Engineer: The target is the ribosome assembly RNA-binding protein YhbY from Betaproteobacteria: MPLTAAQRKSLKARAHALQPVVLIGGNGLTEAVLKEIDASLKAHELIKVHVAGEDKQTRELLQAEICGQVSAEPVQAIGRMLVIYREKPASGTQGSKASSRRRTPRQTKRSFQGHE

The starting antibody Fv, numbered sequentially along each chain, is: VH: QVQLVQSGGEVKKPGASVKVSCKASGYSISVYATSWVRQAPGQGLEWMGWILHLRGKTNYEQKFQGRVTMTTDTSTGTAYMELRSLTSDDTAVYYCARLVYVMSGFVYIAIMDVWGQGTTVTVSS VL: DIQLTQSPDSLAVSLGERATINCKSSQSLLNSQSGKNALAWYQQKPGQPPKLLIYWASTRFSGVPDRFSGSGSGTDFTLTISSLQAEDVAVYYCQQAYTLPFTFGGGTKVDIK

Predicted starting complex, target first:
């Protein structure tokens, strides 16, 4: 689900003071890096990822791939920093297994825009 | 060099199963999703599903649900597609393809940027 | 499921002339935020796997000659080969990436007249 302009602006403001929690180094996008990003999104929802040594075009490709792979939304790309967001599922107090019901015939946008 | 190399062609009898392999080189199959597409003789392309090892997720097209299993072996960099209960309607060339994401603005879609050479499966009595 | 209808089924075009292939979607492929359409075009030469040509309806994939262009929006899309070359003899498929399951058009065979 793409963020609205207002949502993105709010998240950009929140991200300003954040420190990077994940570094993408010379080995690029690896399974270990993606697992670390997924865990960080689970813990924090809004994270900064530092990309060392890549040009702007390569950083944009990395952001697309990361967001698609972990079902996150791009918020910002400034310098070597990628800011991404993924809202946690609502904590189910009971029977809130509705995440599995995301496979019902719901908004078609989810099926085309994200990796599921 | 990113490349997908598939197993050789197979001849099967109705009711049997086939398992097609797709070996990735030049990239990690555990990082990127693998899509499977088939093409019956003289026909168009039909998407069968995909697998993403990272998230332990598969997505199968409805007509194959219950008959198809897609797996990966990360130690060999190989994706597999197994199709069970074969009929003559399953005679086709089976392709694997790498899925990658591309952005425009703040939205992204998946595309199939690299394809294997195809595996011909013939189902005949 | 989104159905894609290609026309014509086949066409023959003289070398150096323009080839035009149409793809019509049963529903809009327009992503409202980006203003871009979730449509791809593939080329399949005889005996070969498909190759990606165009995505986002009009963006050429890396290494694709500039004689290939894509256009259209919403439900109506066009692939144009501005000056047909012998190596362009192939079947061309549109594919929607808007929603799962991914679906393809029926294909358009392009031959030299």
């Amino acid at each position: 689900m793409p963020l609205t302009a207002a949502q993105r602006k709010s998240l950009k403001a929140r991200a300003h003071a954040l420190q990077p929690v994940v570094l993408i180094g010379g080995n690029g996008l690896t399974e270990a890096v993606l697992k670390e990003i997924d865990a960080s999104l689970k813990a924090h929802e809004l994270i900064k990822v530092h990309v060392a040594g890549e040009d702007k075009q390569t950083r944009e490709l990395l952001q697309a791939e990361i967001c698609g792979q972990v079902s996150a939304e791009p918020v910002q790309a400034i310098g070597r920093m990628l800011v991404i967001y993924r809202e946690k599922p609502a904590s189910g107090t009971q029977g809130s297994k509705a995440s599995s019901r995301r496979r019902t015939p719901r908004q078609t946008k989810r099926s085309f825009q994200g990796h599921e | 060099q990113v490349q997908l190399v598939q197993s050789g062609g197979e001849v099967k009898k109705p009711g049997a199963s086939v398992k097609v392999s797709c070996k990735a080189s030049g990239y990690s199959i555990s990082v990127y999703a693998t899509s499977w597409v088939r093409q019956a003789p003289g026909q168009g392309l039909e998407w069968m599903g995909w697998i993403l090892h990272l998230r332990g997720k598969t997505n199968y097209e409805q007509k194959f649900q219950g008959r198809v299993t897609m797996t990966t072996d990360t130690s060999t960099g190989t994706a597999y597609m197994e199709l069970r209960s074969l009929t003559s309607d399953d005679t086709a060339v089976y392709y694997c393809a790498r899925l990658v994401y591309v952005m425009s603005g703040f939205v992204y879609i998946a595309i199939m940027d690299v394809w294997g050479q195809g595996t011909t499966v013939t189902v005949s009595s | 499921d989104i159905q894609l209808t290609q026309s014509p089924d086949s066409l023959a075009v003289s070398l150096g002339e323009r080839a035009t292939i149409n793809c019509k979607s049963s529903q809009s492929l327009l992503n409202s935020q980006s203003g871009k359409n979730a449509l791809a075009w593939y080329q399949q030469k005889p005996g070969q796997p498909p190759k990606l040509l165009i995505y986002w309806a009009s963006t050429r994939f890396s290494g694709v000659p500039d004689r290939f262009s894509g256009s259209g929006s919403g439900t109506d899309f066009t692939l144009t080969i501005s000056s047909l070359q012998a190596e362009d003899v192939a079947v061309y498929y549109c594919q929607q990436a808007y929603t799962l399951p991914f679906t393809f058009g029926g294909g358009t065979k392009v031959d030299i007249k």

How does it sit?

Analyst: Nothing here is measured in a lab; every structure and outcome is a computed prediction. Heavy-chain CDR-H1 and CDR-H2 meet the target around Glu31 to Asp38. CDR-H3 lies along the target's helix from Gln63 to Gly68 and reaches Pro74. The light chain only brushes the target.

Engineer: Is heavy-chain S30F+A33N+Y101P a gain, a loss or neutral for binding?

Analyst: A large predicted loss, with no reliable pose. Heavy-chain Ser30 starts out hydrogen-bonded to target Glu31, which phenylalanine cannot mimic, and Ala33 grazes target Gln69. Heavy-chain Tyr101 rests on the helix and bonds to target Glu65 through its backbone. Proline lacks both that ring and a backbone NH, which may matter.

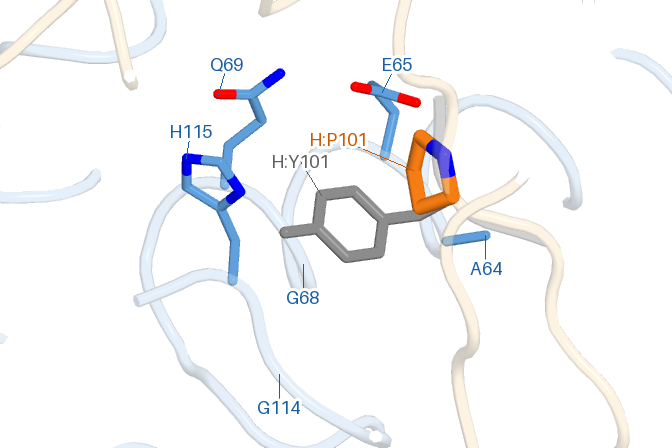
Heavy-chain Y101P near target Ala64, Glu65 and Gly68, with the old side chain gray, the new one orange and target residues blue. These views use one predicted model apiece and draw its polar contacts as dashes; the text goes by what most predictions agree on, which may be fewer bonds.

Engineer: Does heavy-chain L52F+Y108H+I109L hold the target more tightly?

Analyst: Seemingly not; its predicted grip loosens greatly and its placement is uncertain. Heavy-chain Leu52 and Ile109 make only marginal contact, but Tyr108 lies against target Cys67, Gly68 and Pro74 and bonds to the target's backbone. Histidine may be too polar for that patch.

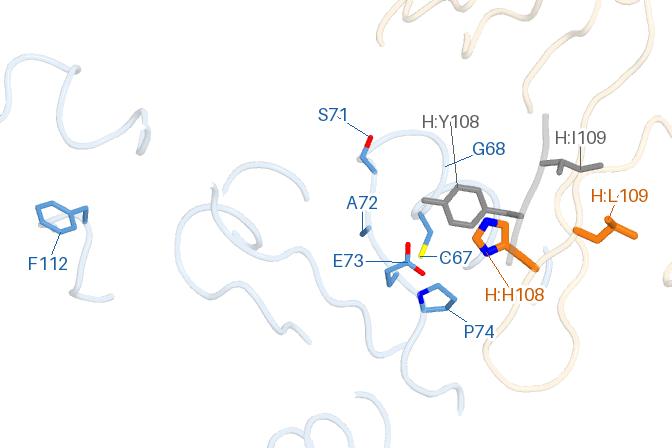
Heavy-chain Y108H+I109L with target Cys67, Pro74 and Phe112.

Engineer: Does heavy-chain V31S+Y32H+K57Q with light-chain Y98F gain or lose affinity?

Analyst: It loses much of its predicted affinity and has no dependable pose. Heavy-chain Val31 covers target Leu29 to Glu31, and Tyr32 leans on target Glu65, so smaller, polar replacements may give up useful packing. The other two positions scarcely reach the target.

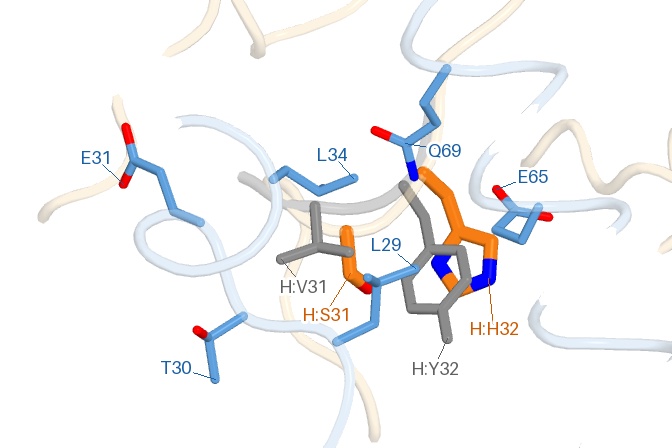
Heavy-chain V31S+Y32H beside target Leu29, Thr30, Glu31 and Glu65.

Engineer: Would heavy-chain I109V with light-chain Q33R+T99M be a stronger or weaker binder?

Analyst: Much weaker in prediction, with no clear placement. The original residues only skim the target's ends. Light-chain Arg33 could be repelled by target Arg8, but such faint contacts don't explain so large a drop.

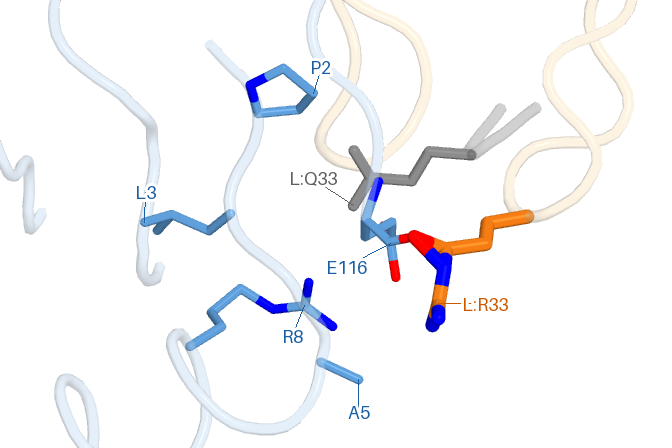
Light-chain Q33R near target Pro2, Leu3 and Arg8.

Engineer: Rank heavy-chain V31F with light-chain N31T+Y98F+L100N against the working design.

Analyst: The working design, still the original, is predicted to bind far more strongly. The variant finds no convincing pose. Of these positions, only heavy-chain Val31 is firmly in the interface, and a rigid ring may fit poorly against target Leu29 and Thr30.

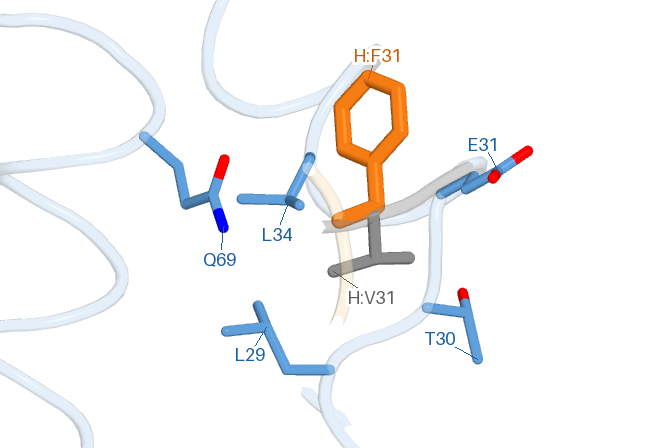
Heavy-chain V31F with target Leu29, Thr30 and Glu31.

Engineer: How would you label heavy-chain V31L+R55L+Y108L: gain, loss or neutral?

Analyst: A predicted gain, so it becomes the working design. Heavy-chain Leu31 keeps contact with target Thr30 and Glu31. Heavy-chain Leu55 gives up arginine's salt bridge to target Asp38 but also removes a positive charge near target Arg86. Heavy-chain Leu108 drops tyrosine's hydrogen bonds and nestles against target Ala64, Cys67 and Pro74, while Phe106 extends to target Gln76 and Ala77. Nonpolar fit may outweigh the lost bonds, though no single leucine can be credited.

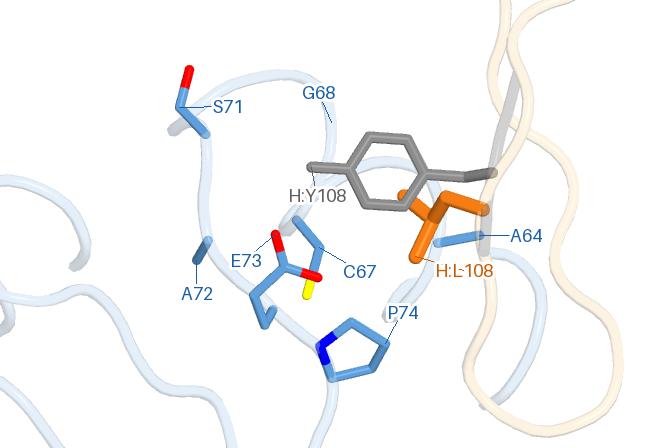
Heavy-chain Y108L among target Ala64, Cys67 and Pro74.

Engineer: Does heavy-chain S30F+L31Y+L54R+K57D grip more tightly?

Analyst: Seemingly not; the modelled grip is far looser and the pose unresolved. It removes the side chains bonding heavy-chain Ser30 to target Glu31 and heavy-chain Lys57 to target Ser71. It also puts a ring in Leu31's place and arginine near target Lys35, so crowding or repulsion could contribute.

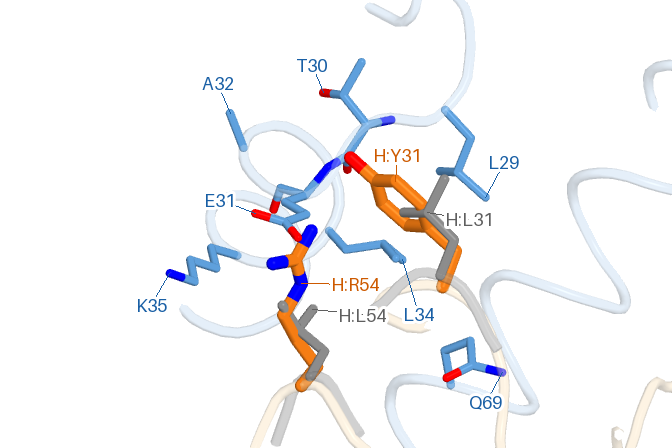
Heavy-chain L54R+L31Y near target Glu31, Leu34 and Lys35.

Engineer: What happens to affinity with heavy-chain S30G+L54R+V100E+F106I?

Analyst: Predicted affinity falls sharply, with no trustworthy pose. Heavy-chain Phe106 spans target Arg8 and the strand from Pro74 to Ala77, which isoleucine probably covers less well. Heavy-chain Ser30's hydroxyl also goes, and the new Arg54 and Glu100 could face like charges at target Lys35 and Glu65, respectively.

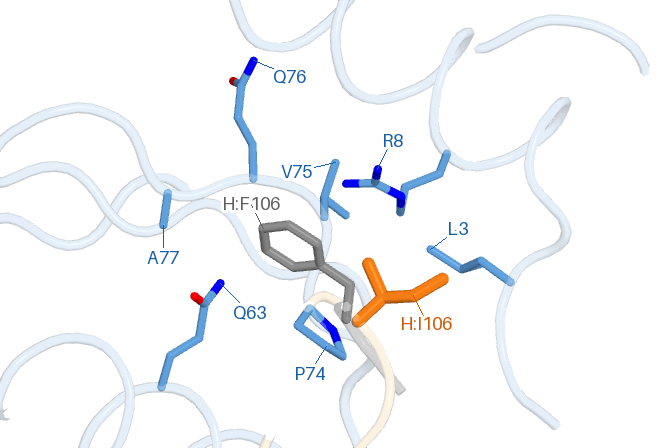
Heavy-chain F106I with target Arg8, Pro74 and Gln76.

Engineer: Would you call heavy-chain S30Y+L31Q+Y32F stronger or weaker?

Analyst: Far weaker, by prediction, and it cannot be placed reliably. These neighbors normally meet target Thr30, Glu31 and Glu65. Replacing a small hydrogen-bonding residue with a bulky one, and leucine with a polar one, may spoil the loop's fit.

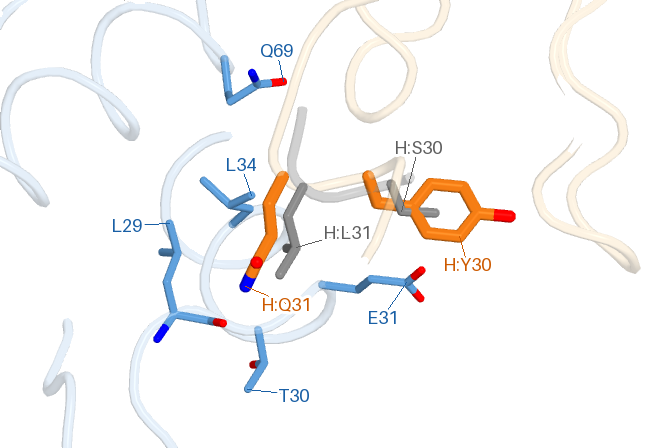
Heavy-chain L31Q+S30Y beside target Thr30 and Glu31.

Engineer: Which binds more strongly, the working design or heavy-chain A33K+G56D+F106Y with light-chain A97V?

Analyst: The variant is predicted to be stronger, and it carries forward. Where alanine only grazes target Gln69, heavy-chain Lys33 packs and bonds there and also bonds to target Gly68's backbone. Heavy-chain Tyr32, Leu99 and Tyr101 join in around Gln69. Heavy-chain Tyr106 keeps most of the ring's contacts and adds a bond to target Ala77's backbone. These additions plausibly outweigh some lost contacts, including heavy-chain Ser30's bond to target Glu31. The other two mutations make no steady contact.

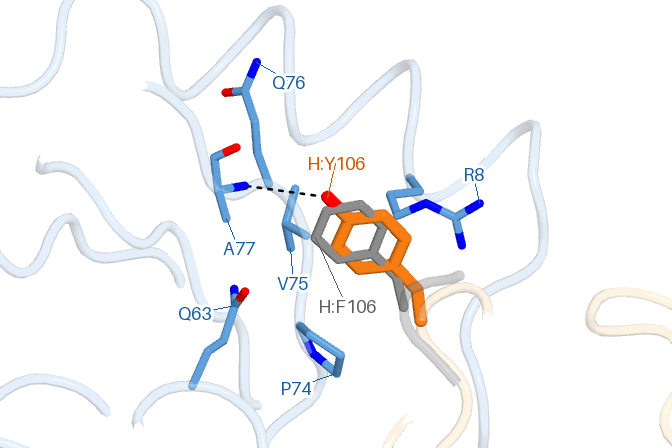
Heavy-chain F106Y along target Pro74 to Ala77, with Arg8.

Engineer: Gain, loss or neutral for heavy-chain L54G with light-chain S34N+F102W?

Analyst: A predicted gain, making this the working design. Glycine surrenders heavy-chain Leu54's packing on target Glu31, Leu34 and Lys35. However, heavy-chain Leu31 and Leu55 now reach target Leu34, and Ser30 regains its bond. Removing bulk may let the loops settle closer, though the light-chain mutations, which lack steady contacts, could act indirectly.

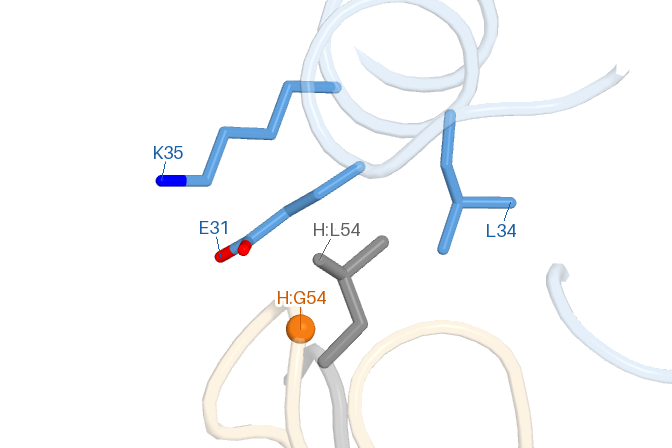
Heavy-chain L54G near target Glu31, Leu34 and Lys35.

Engineer: Is the hold tighter with heavy-chain L31R+Y101H+Y106R and light-chain N31H?

Analyst: Seemingly not; it slackens greatly in prediction, leaving no credible pose. Arginine replaces heavy-chain Leu31 against nonpolar target Leu29 and Leu34, and heavy-chain Tyr106 beside positive target Arg8. Both look mismatched. Heavy-chain His101 also offers less surface to target Gly68 and Gln69, while light-chain Asn31 has little contact to lose.

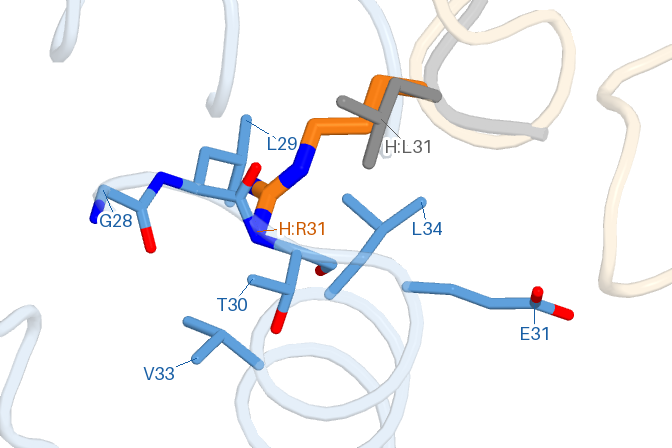
Heavy-chain L31R with target Leu29, Thr30 and Leu34.

Engineer: Does heavy-chain S30D+L55V+Y101K+M103V gain or lose affinity?

Analyst: It loses heavily in predicted affinity and docks differently. Heavy-chain Lys101 forms a salt bridge with target Glu54, and Val103 moves to target Leu61 and Glu65, away from methionine's place on Ala64 and Pro74. Heavy-chain positions 30 and 55 hardly make contact. Aspartate opposite target Glu31 and the shortened nonpolar side chains may disfavor the original site.

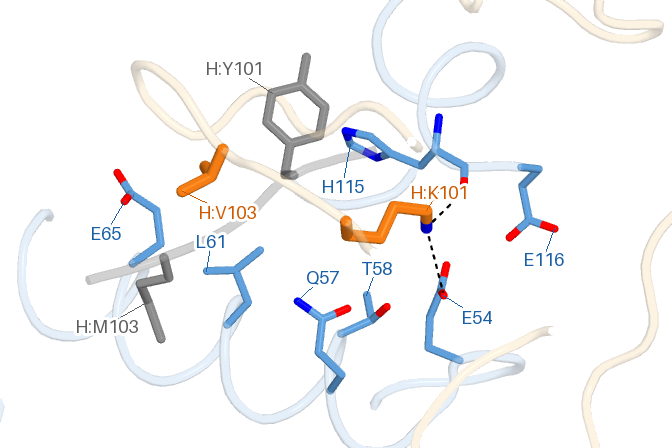
Heavy-chain Y101K+M103V with target Glu54, Thr58, Leu61 and Glu65.

Engineer: Would heavy-chain Y32H+K57D+Y106F with light-chain Q33Y be stronger or weaker?

Analyst: Predicted to be much weaker, with no settled pose. Heavy-chain Lys57 now pairs with target Asp38, so aspartate would turn attraction into repulsion. Heavy-chain Tyr32's packing and the bonds from heavy-chain Tyr106 and light-chain Gln33 to the target's backbone are also at stake. Phenylalanine serves at 106 in earlier working designs, so it is unlikely to be the whole cause.

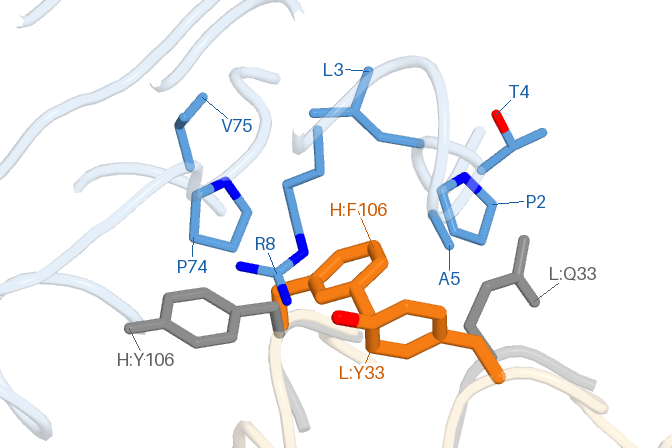
Heavy-chain Y106F and light-chain Q33Y with target Leu3, Arg8 and Pro74.

Engineer: Which design is best overall?

Analyst: The one with heavy-chain V31L+A33K+L54G+R55L+G56D+F106Y+Y108L and light-chain S34N+A97V+F102W. It has a confidently modelled interface and far better predicted binding than the start.

Its sequence is: VH: QVQLVQSGGEVKKPGASVKVSCKASGYSISLYKTSWVRQAPGQGLEWMGWILHGLDKTNYEQKFQGRVTMTTDTSTGTAYMELRSLTSDDTAVYYCARLVYVMSGYVLIAIMDVWGQGTTVTVSS VL: DIQLTQSPDSLAVSLGERATINCKSSQSLLNSQNGKNALAWYQQKPGQPPKLLIYWASTRFSGVPDRFSGSGSGTDFTLTISSLQAEDVAVYYCQQVYTLPWTFGGGTKVDIK

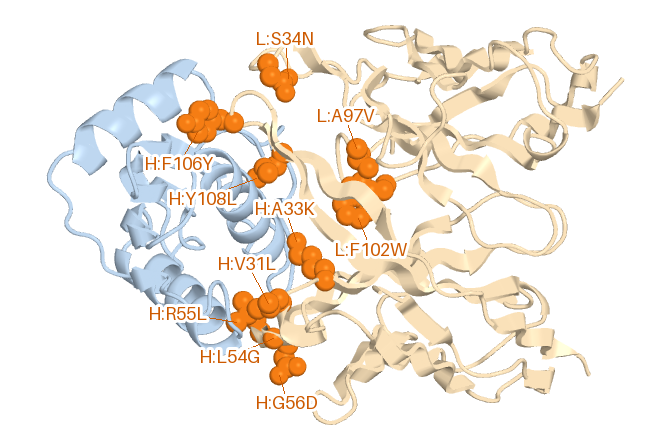
The whole final complex, with the target pale blue, the binder pale orange and side chains that differ from the start as orange spheres.

Engineer: So what does this target want from a binder?

Analyst: The predictions favor aliphatic heavy-chain residues on two patches: Leu31 and Leu55 around target Leu34, and Met103 and Leu108 on target Ala64 and Pro74. Between them, heavy-chain Tyr32, Lys33 and Tyr101 surround target Gln69, while Tyr106 lays its ring along the strand and bonds to the backbone. Heavy-chain Ser30 and Lys57 supply polar partners for target Glu31 and Asp38, and glycine suits position 54.

On the heavy chain, they disfavor rings at 30 or 31, polar residues at 31, arginine at 54, aspartate at 57, and losing the tyrosine at 32 or 101 or the ring at 106. Because mutations always come in groups, each of these preferences remains an inference.